User: The target is a GNAT family N-acetyltransferase: MDRRALHAALVEARIPGGYYRIEGVHEPAPTPPDFLFVRRSGDTGWETGAFERGAYEVIARHPDEATACAHLLSLLV
The starting binder is an antibody Fv: VH: QVQLVQSGAEVKKPGASVKVSCKAFGYTFTDRSIHWVRQAPGQGLEWVGWIYPGNGLTNYAQKFQGRVTMTRDTSISTAYMELSRLRSDDTAVYYCARAGSLLRGFGIWGQGTMVTVSS VL: DIQMTQSPSSVSASVGDRVTIACRASESVSYLFNWYQQRPGKAPQLLIYAISRLDSGVPSRFSGSGSGTDFTLTINSLQPEDFATYYCQQRNILLATFGGGTKLEIK

The two are predicted to dock like this:
């Protein structure tokens, strides 16, 4: 699962678009009050996490995009 | 401050419907889901479902599919839960609740609405 | 649906005791795992969110831990105000499930 497939799955599941941020695919603006996210970390790493109260917090680090996307999907669906 | 205020107690006969309201204060009502949770006397908590007021999207626990309808009126920041074809085992306190954020649990609860279903 | 089984269903303890409450999910659950306290006649109150994080104002004698299917709430040095019913909850954004509750009673 890549980020585009993740976004398609969340839209199919009818998750509100302001609840998540998928770097390079779905980046709501203006910034929602809080959301869950998947983003790159360094050259090959990936992070899933939360944004709330003006701050980012990493929940997990992942070796590849597929693992990170699966993790964000599991938090939302 | 963030607050949820519910409508008053209801007494209903079997077969009737009940509609409980939950008015939100202190935040942008359309930004977060309202959850409904019930508790029969002496029993545990039971999740009924949620509504996202921004677009009216709902999701219900399987047990309540076909009997529960959740709606909202964004002009008065109020969510509603309607339960139809009531039976005696629907007697419970019905709570509305909201998460503090997506990461957090339900930190904001209404005061509860007692619904009594009796012959 | 995921089922949440709490054990024990009730426990008697004395002020000052250490109590551990278990919650088992029928399948692996997300990071969005919570504990609630409910005093008689009151709405539930959030104690712990995201497995181990204390909600604002919750005393440090409460702690949560676990992963996968097995989670615990621990109360160190029970206080009189801790005699209540405790519920675990797992959720994602679409669904939530509560455990059956554990009633903590004075011995």
């Amino acid at each position: 699962m890549d980020r585009r497939a993740l976004h398609a799955a969340l839209v199919e599941a009818r998750i509100p678009g302001g609840y998540y941020r998928i770097e390079g695919v779905h980046e709501p603006a203006p910034t929602p009050p809080d959301f869950l996210f998947v983003r790159r970390s360094g050259d090959t790493g990936w992070e899933t996490g939360a944004f709330e109260r003006g701050a980012y917090e990493v929940i997990a680090r992942h070796p590849d995009e597929a693992t990170a996307c699966a993790h964000l999907l599991s938090l939302l669906v | 401050q963030v607050q949820l205020v519910q409508s008053g107690a209801e007494v209903k006969k079997p077969g009737a419907s009940v509609k409980v309201s939950c008015k939100a204060f202190g935040y942008t009502f359309t930004d977060r889901s309202i959850h409904w949770v019930r508790q029969a006397p002496g029993q545990g908590l039971e999740w009924v479902g949620w509504i996202y007021p921004g677009n009216g999207l709902t999701n219900y626990a399987q047990k309540f599919q076909g009997r529960v309808t959740m709606t909202r009126d964004t002009s008065i920041s109020t969510a509603y839960m309607e339960l139809s074809r009531l039976r005696s085992d629907d007697t419970a306190v019905y709570y509305c609740a909201r998460a503090g954020s997506l990461l957090r649990g339900f930190g904001i609860w209404g005061q509860g609405t007692m619904v009594t279903v009796s012959s | 649906d995921i089922q949440m089984t709490q054990s024990p269903s009730s426990v008697s303890a004395s002020v000052g005791d250490r109590v551990t409450i278990a919650c088992r999910a029928s399948e692996s659950v997300s990071y969005l795992f919570n504990w609630y306290q409910q005093r008689p006649g009151k709405a539930p109150q959030l104690l712990i969110y995201a497995i181990s994080r204390l909600d604002s104002g919750v005393p440090s004698r409460f702690s949560g831990s676990g992963s996968g299917t097995d989670f615990t709430l621990t109360i160190n040095s029970l206080q009189p105000e801790d005699f209540a019913t405790y519920y675990c909850q797992q959720r994602n954004i679409l669904l939530a499930t509560f455990g059956g509750g554990t009633k903590l009673e004075i011995k």
How does it sit on the target?

Reply: Heavy-chain S33, Y52 and L102 gather around target Y19, while heavy-chain R32 and R104 form salt bridges with target D34 and E52, respectively. The third light-chain loop lies against target I15, Y19, L76 and V77. Numbering is sequential along each chain. All structures here are modeled, and every binding effect is a prediction, not a measurement.

User: What does light-chain N92->T do?

Reply: N92 touches target L76 and V77, hydrogen-bonding to the latter's backbone. Predicted binding is stronger, so this mutant becomes the parent sequence. Threonine keeps only the V77 packing, but light-chain I93 gains a backbone hydrogen bond with target L75, which may explain the gain.

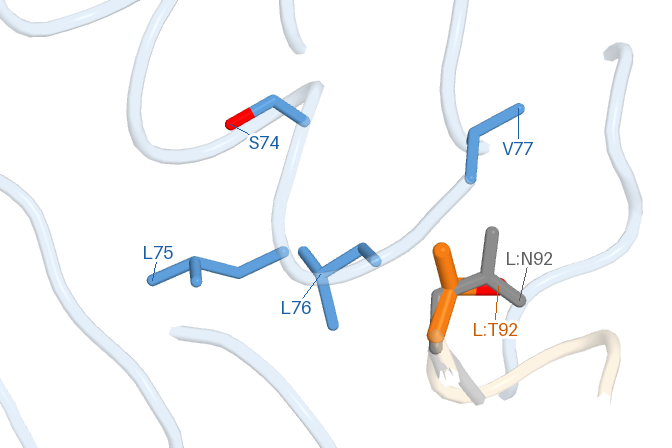
Light-chain N92->T beside target L76 and V77, with the old side chain gray, the new one orange and target residues blue. Each close-up shows one of several predicted models, with close polar atoms joined by dashes; the text follows the consensus of the predictions, so the two can differ.

User: And heavy-chain Y52->G, S101->E and L103->I?

Reply: Y52 rests on target P16 and Y19, S101 on D34 and E52, and L103 on A50. This mutant scores far below the parent sequence. Glycine loses the ring's packing, isoleucine shifts to target E52, and glutamate pairs with target R53 but sits near acidic D34 and E52. Lost packing and repulsion could both contribute.

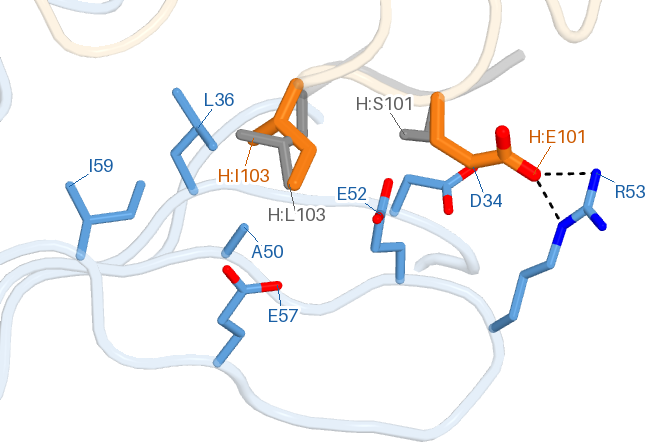
Heavy-chain S101->E and L103->I near target D34, A50, E52 and R53.

User: What about heavy-chain L102->G?

Reply: L102 nestles against target Y19, D34, F35 and L36. Predicted binding is much weaker. No reliable pose emerges, plausibly because a central hydrophobic anchor is gone.

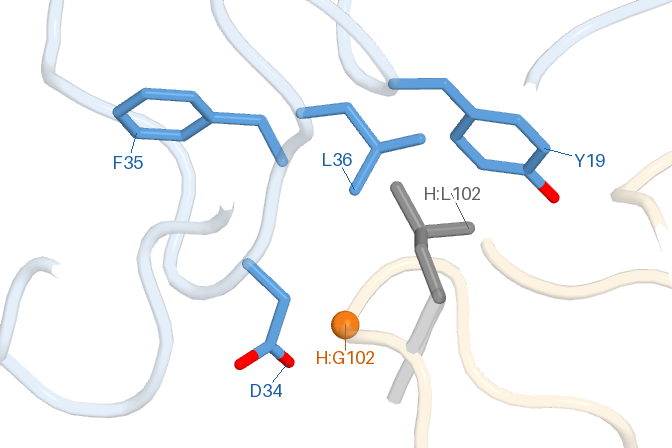
Heavy-chain L102->G with target Y19, D34, F35 and L36.

User: Heavy-chain R32->L with light-chain I93->F?

Reply: R32 pairs with target D34, and I93 lies against Y19 and L76. Predicted binding is essentially unchanged, and the parent sequence stays. Phenylalanine adds contact with target I15 and P16, perhaps offsetting the lost salt bridge.

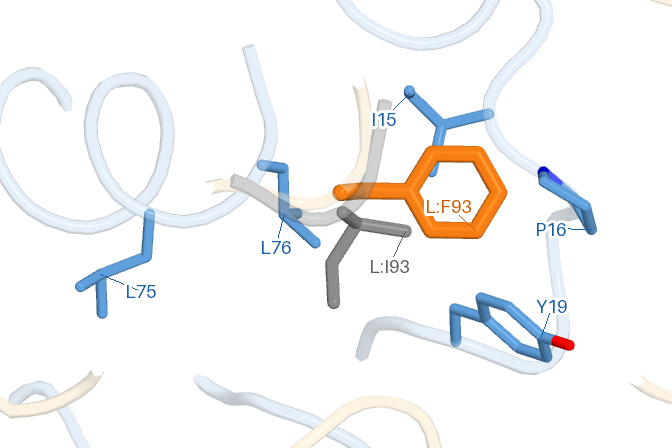
Light-chain I93->F among target I15, P16, Y19 and L76.

User: How does heavy-chain W50->I fare?

Reply: W50 leans on target P16. The mutation is predicted to destabilize the complex. Isoleucine makes no lasting contact, and two neighboring interactions with target Y19 disappear, suggesting that the large ring supports this patch.

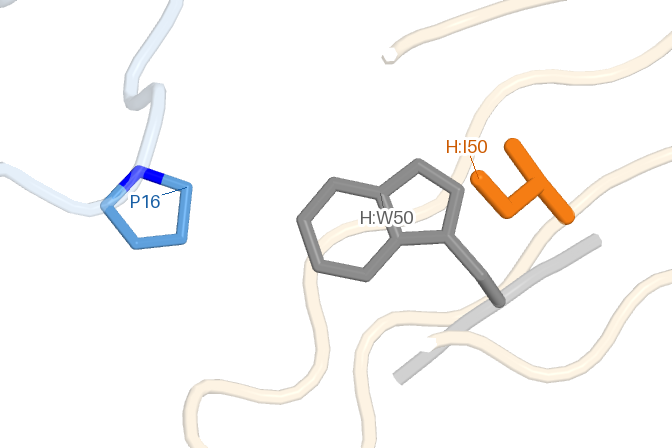
Heavy-chain W50->I beside target P16.

User: And heavy-chain L103->Y?

Reply: L103 sits against target A50. The mutant is a far poorer predicted binder. Its placement is uncertain, so poor accommodation of the bulkier ring is only a guess.

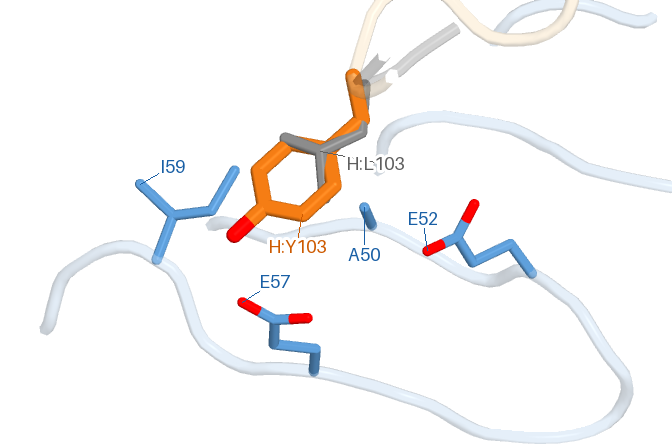
Heavy-chain L103->Y overlaid on the earlier pose, near target A50 and E52.

User: What happens with light-chain L95->R?

Reply: L95 has no consistent target contact. The mutant scores above the parent sequence and replaces it. Arginine also lacks a steady partner here, though light-chain I93 now reaches target L36. The effect may be indirect.

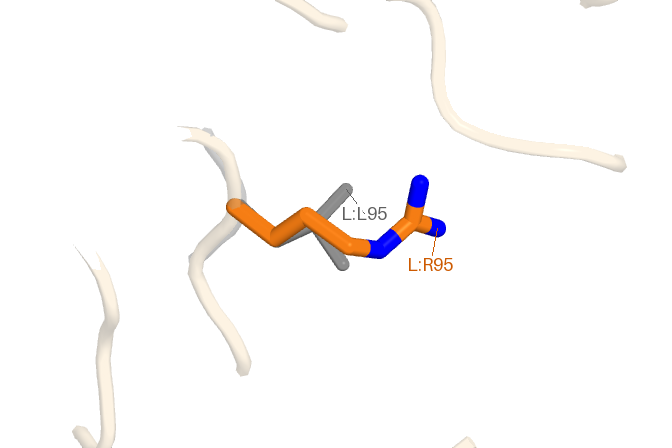
Light-chain L95->R, with no target residue close enough to show.

User: Heavy-chain L57->N and L103->Y, plus light-chain S30->N?

Reply: L57 contacts target R14, L103 contacts A50, and S30 grazes S74 and L75. Predicted binding is far weaker. The new residues have the same neighbors, but the pose shifts and heavy-chain L102 loses target F35 and L36, a likely cost.

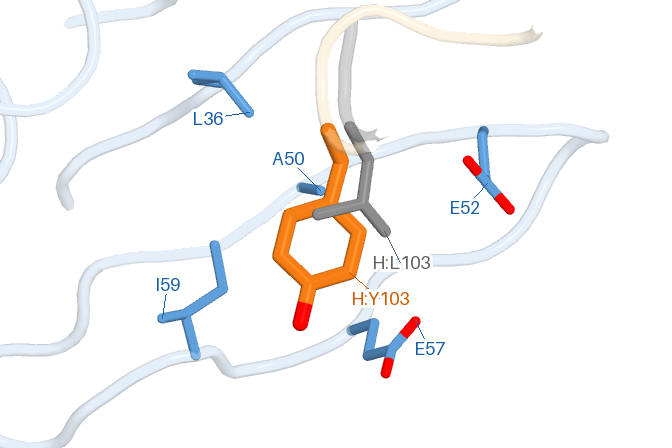
Heavy-chain L103->Y with target L36, A50 and E52.

User: And just heavy-chain L103->Y with light-chain S30->N?

Reply: Again, L103 starts on target A50, and S30 skims S74 and L75. This also scores far below the parent sequence. Tyrosine hydrogen-bonds to target E52 and asparagine to S74, yet heavy-chain L102 loses target L36. The added polar bonds apparently cannot repay disturbed packing.

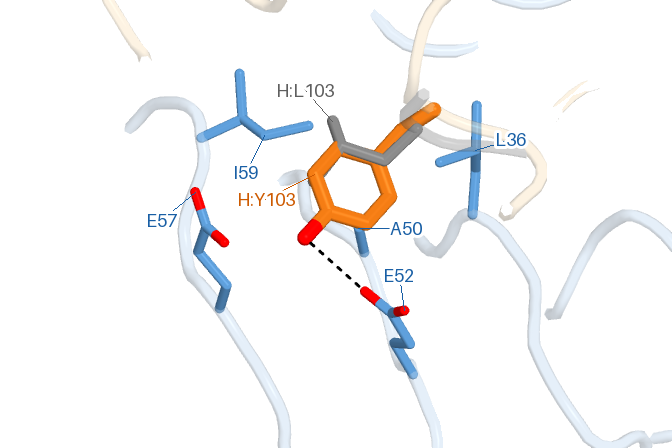
Heavy-chain L103->Y near target L36, A50 and E52.

User: What about heavy-chain N59->D and R104->S with light-chain S30->T?

Reply: N59 has no regular partner, R104 pairs with target E52, and S30 brushes S74 and L75. The combination is predicted to destabilize the complex greatly. Neither new heavy-chain residue holds the target, and threonine only grazes L75. The missing salt bridge is a plausible cause, though it is not isolated.

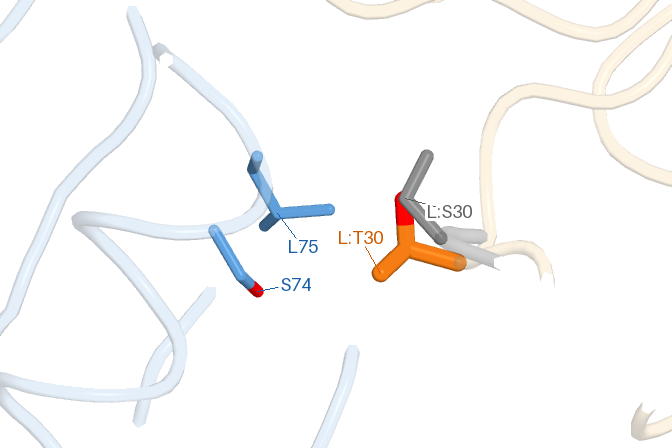
Light-chain S30->T beside target S74 and L75.

User: Heavy-chain S33->G and L103->Y with light-chain S30->N?

Reply: S33 hydrogen-bonds to target Y19, L103 meets A50, and S30 lies at the edge of S74 and L75. This is a poorer predicted binder. Glycine gives up the Y19 bonds, and asparagine reaches target H71. Tyrosine contacts target L36, A50 and E52, possibly displacing heavy-chain L102 from L36.

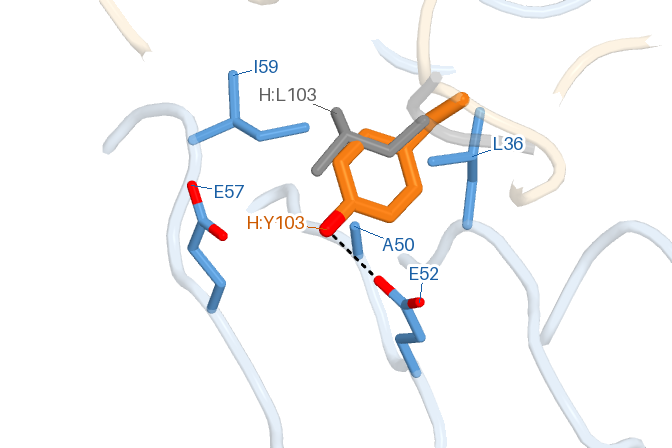
Heavy-chain L103->Y alongside target L36, A50 and E52.

User: Heavy-chain N55->D and L57->N with light-chain S30->N?

Reply: N55 lacks a stable contact, L57 rests on target R14, and S30 skims S74 and L75. Predicted binding is stronger, and all three mutations carry forward. N57 hydrogen-bonds to target R14, and D55 brings a complementary charge nearby. N30 bonds to the backbone of target S74 and packs against L75. Better polar matching at either site could be responsible.

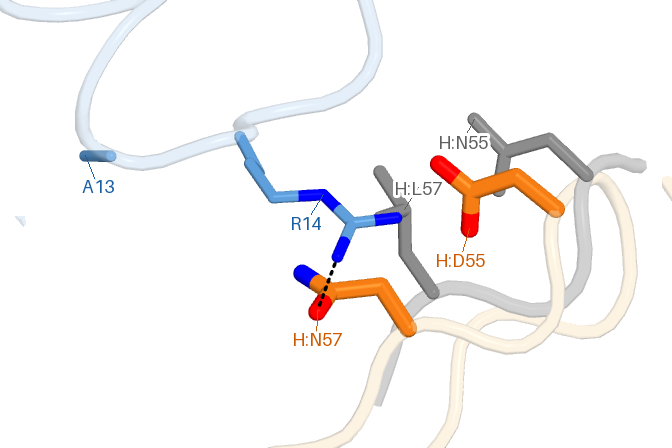
Heavy-chain L57->N and N55->D beside target A13 and R14.

User: How about heavy-chain D55->Y and L102->K with light-chain T92->Y?

Reply: D55 lightly touches target R14, L102 lies among Y19, D34, F35 and L36, and T92 meets V77. The mutant is a much poorer predicted binder. It finds no dependable pose. Placing lysine's charge in a largely hydrophobic site may hurt, as may either tyrosine.

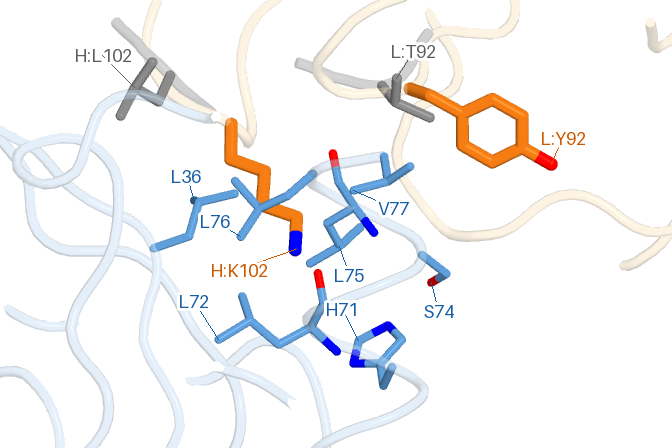
Heavy-chain L102->K and light-chain T92->Y overlaid on the earlier pose, near target L36, L75 and V77.

User: What does heavy-chain L103->Y do alone in this parent sequence?

Reply: L103 still rests on target A50. Predicted binding is weaker. Tyrosine bonds to target E52 and touches L36, which heavy-chain L102 again loses, suggesting that the ring crowds its neighbor.

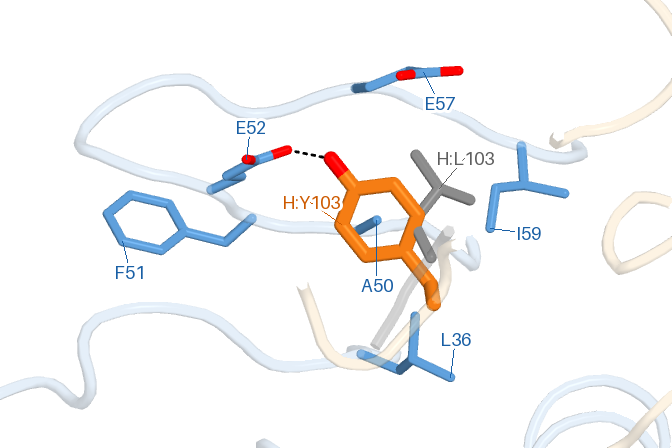
Heavy-chain L103->Y among target L36, A50, F51 and E52.

User: Heavy-chain G100->V with light-chain L94->I?

Reply: G100 makes no persistent contact, while L94 touches target I15 and V77 and shares a backbone hydrogen bond with L76. The pair is predicted to stabilize the complex, and both are kept. Isoleucine retains the packing without that bond, and valine has no steady partner. Heavy-chain D31 gains a bond to target Y19, but other contacts vanish, so the reason is unclear.

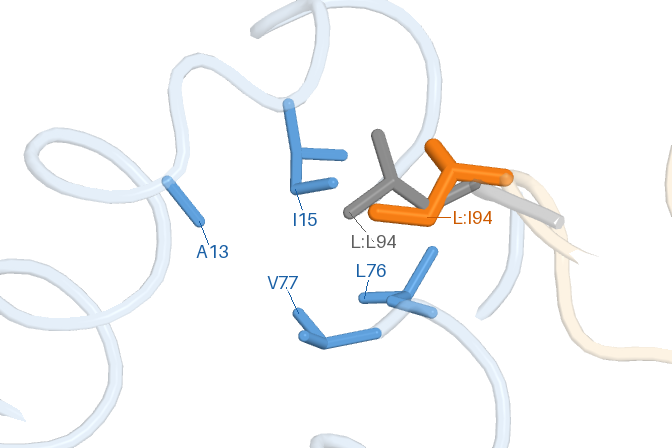
Light-chain L94->I near target I15, L76 and V77.

User: And light-chain I93->V with R95->K?

Reply: I93 contacts target Y19, L36 and L76, and R95 by now hydrogen-bonds to the V77 backbone. The mutant scores about level with the parent sequence, which is retained. Valine loses L36 and lysine only brushes V77, perhaps balanced by a restored backbone bond from heavy-chain L102 to target D34.

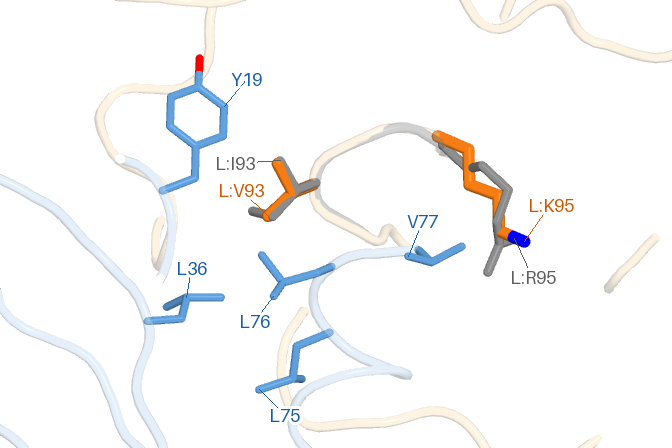
Light-chain I93->V and R95->K with target Y19, L36, L76 and V77.

User: Which design comes out best?

Reply: It carries heavy-chain N55->D, L57->N and G100->V with light-chain S30->N, N92->T, L94->I and L95->R. Its predicted binding is far stronger than the starting design's, and its interface is modeled confidently.
Its sequence is: VH: QVQLVQSGAEVKKPGASVKVSCKAFGYTFTDRSIHWVRQAPGQGLEWVGWIYPGDGNTNYAQKFQGRVTMTRDTSISTAYMELSRLRSDDTAVYYCARAVSLLRGFGIWGQGTMVTVSS VL: DIQMTQSPSSVSASVGDRVTIACRASESVNYLFNWYQQRPGKAPQLLIYAISRLDSGVPSRFSGSGSGTDFTLTINSLQPEDFATYYCQQRTIIRATFGGGTKLEIK

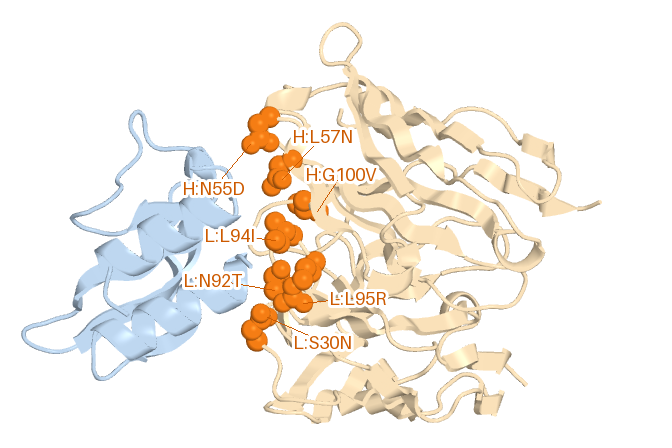
The whole final complex, with the target pale blue, the binder pale orange and changed side chains as orange spheres.

User: What does this target want from a binder?

Reply: The predictions favor a hydrophobic center, with leucine at heavy-chain 102 against target Y19, F35 and L36, and leucine at 103 against A50. Around target P16 and Y19, they favor aromatic heavy-chain W50 and, judging from combined mutations, Y52 and hydrogen-bonding S33. Along target L75 to V77, they favor compact threonine at light-chain 92, hydrophobic residues at 93 and 94, and a basic residue at 95.

At the rim, complementary polar groups appear useful, though none is tested alone: heavy-chain D55 and N57 by target R14, heavy-chain R104 by target E52, and light-chain N30 by target S74.

The predictions disfavor glycine at heavy-chain 102 and tyrosine at 103, even when that tyrosine adds a hydrogen bond. Less certainly, they argue against a charge at 102 or an acidic side chain facing target D34 and E52.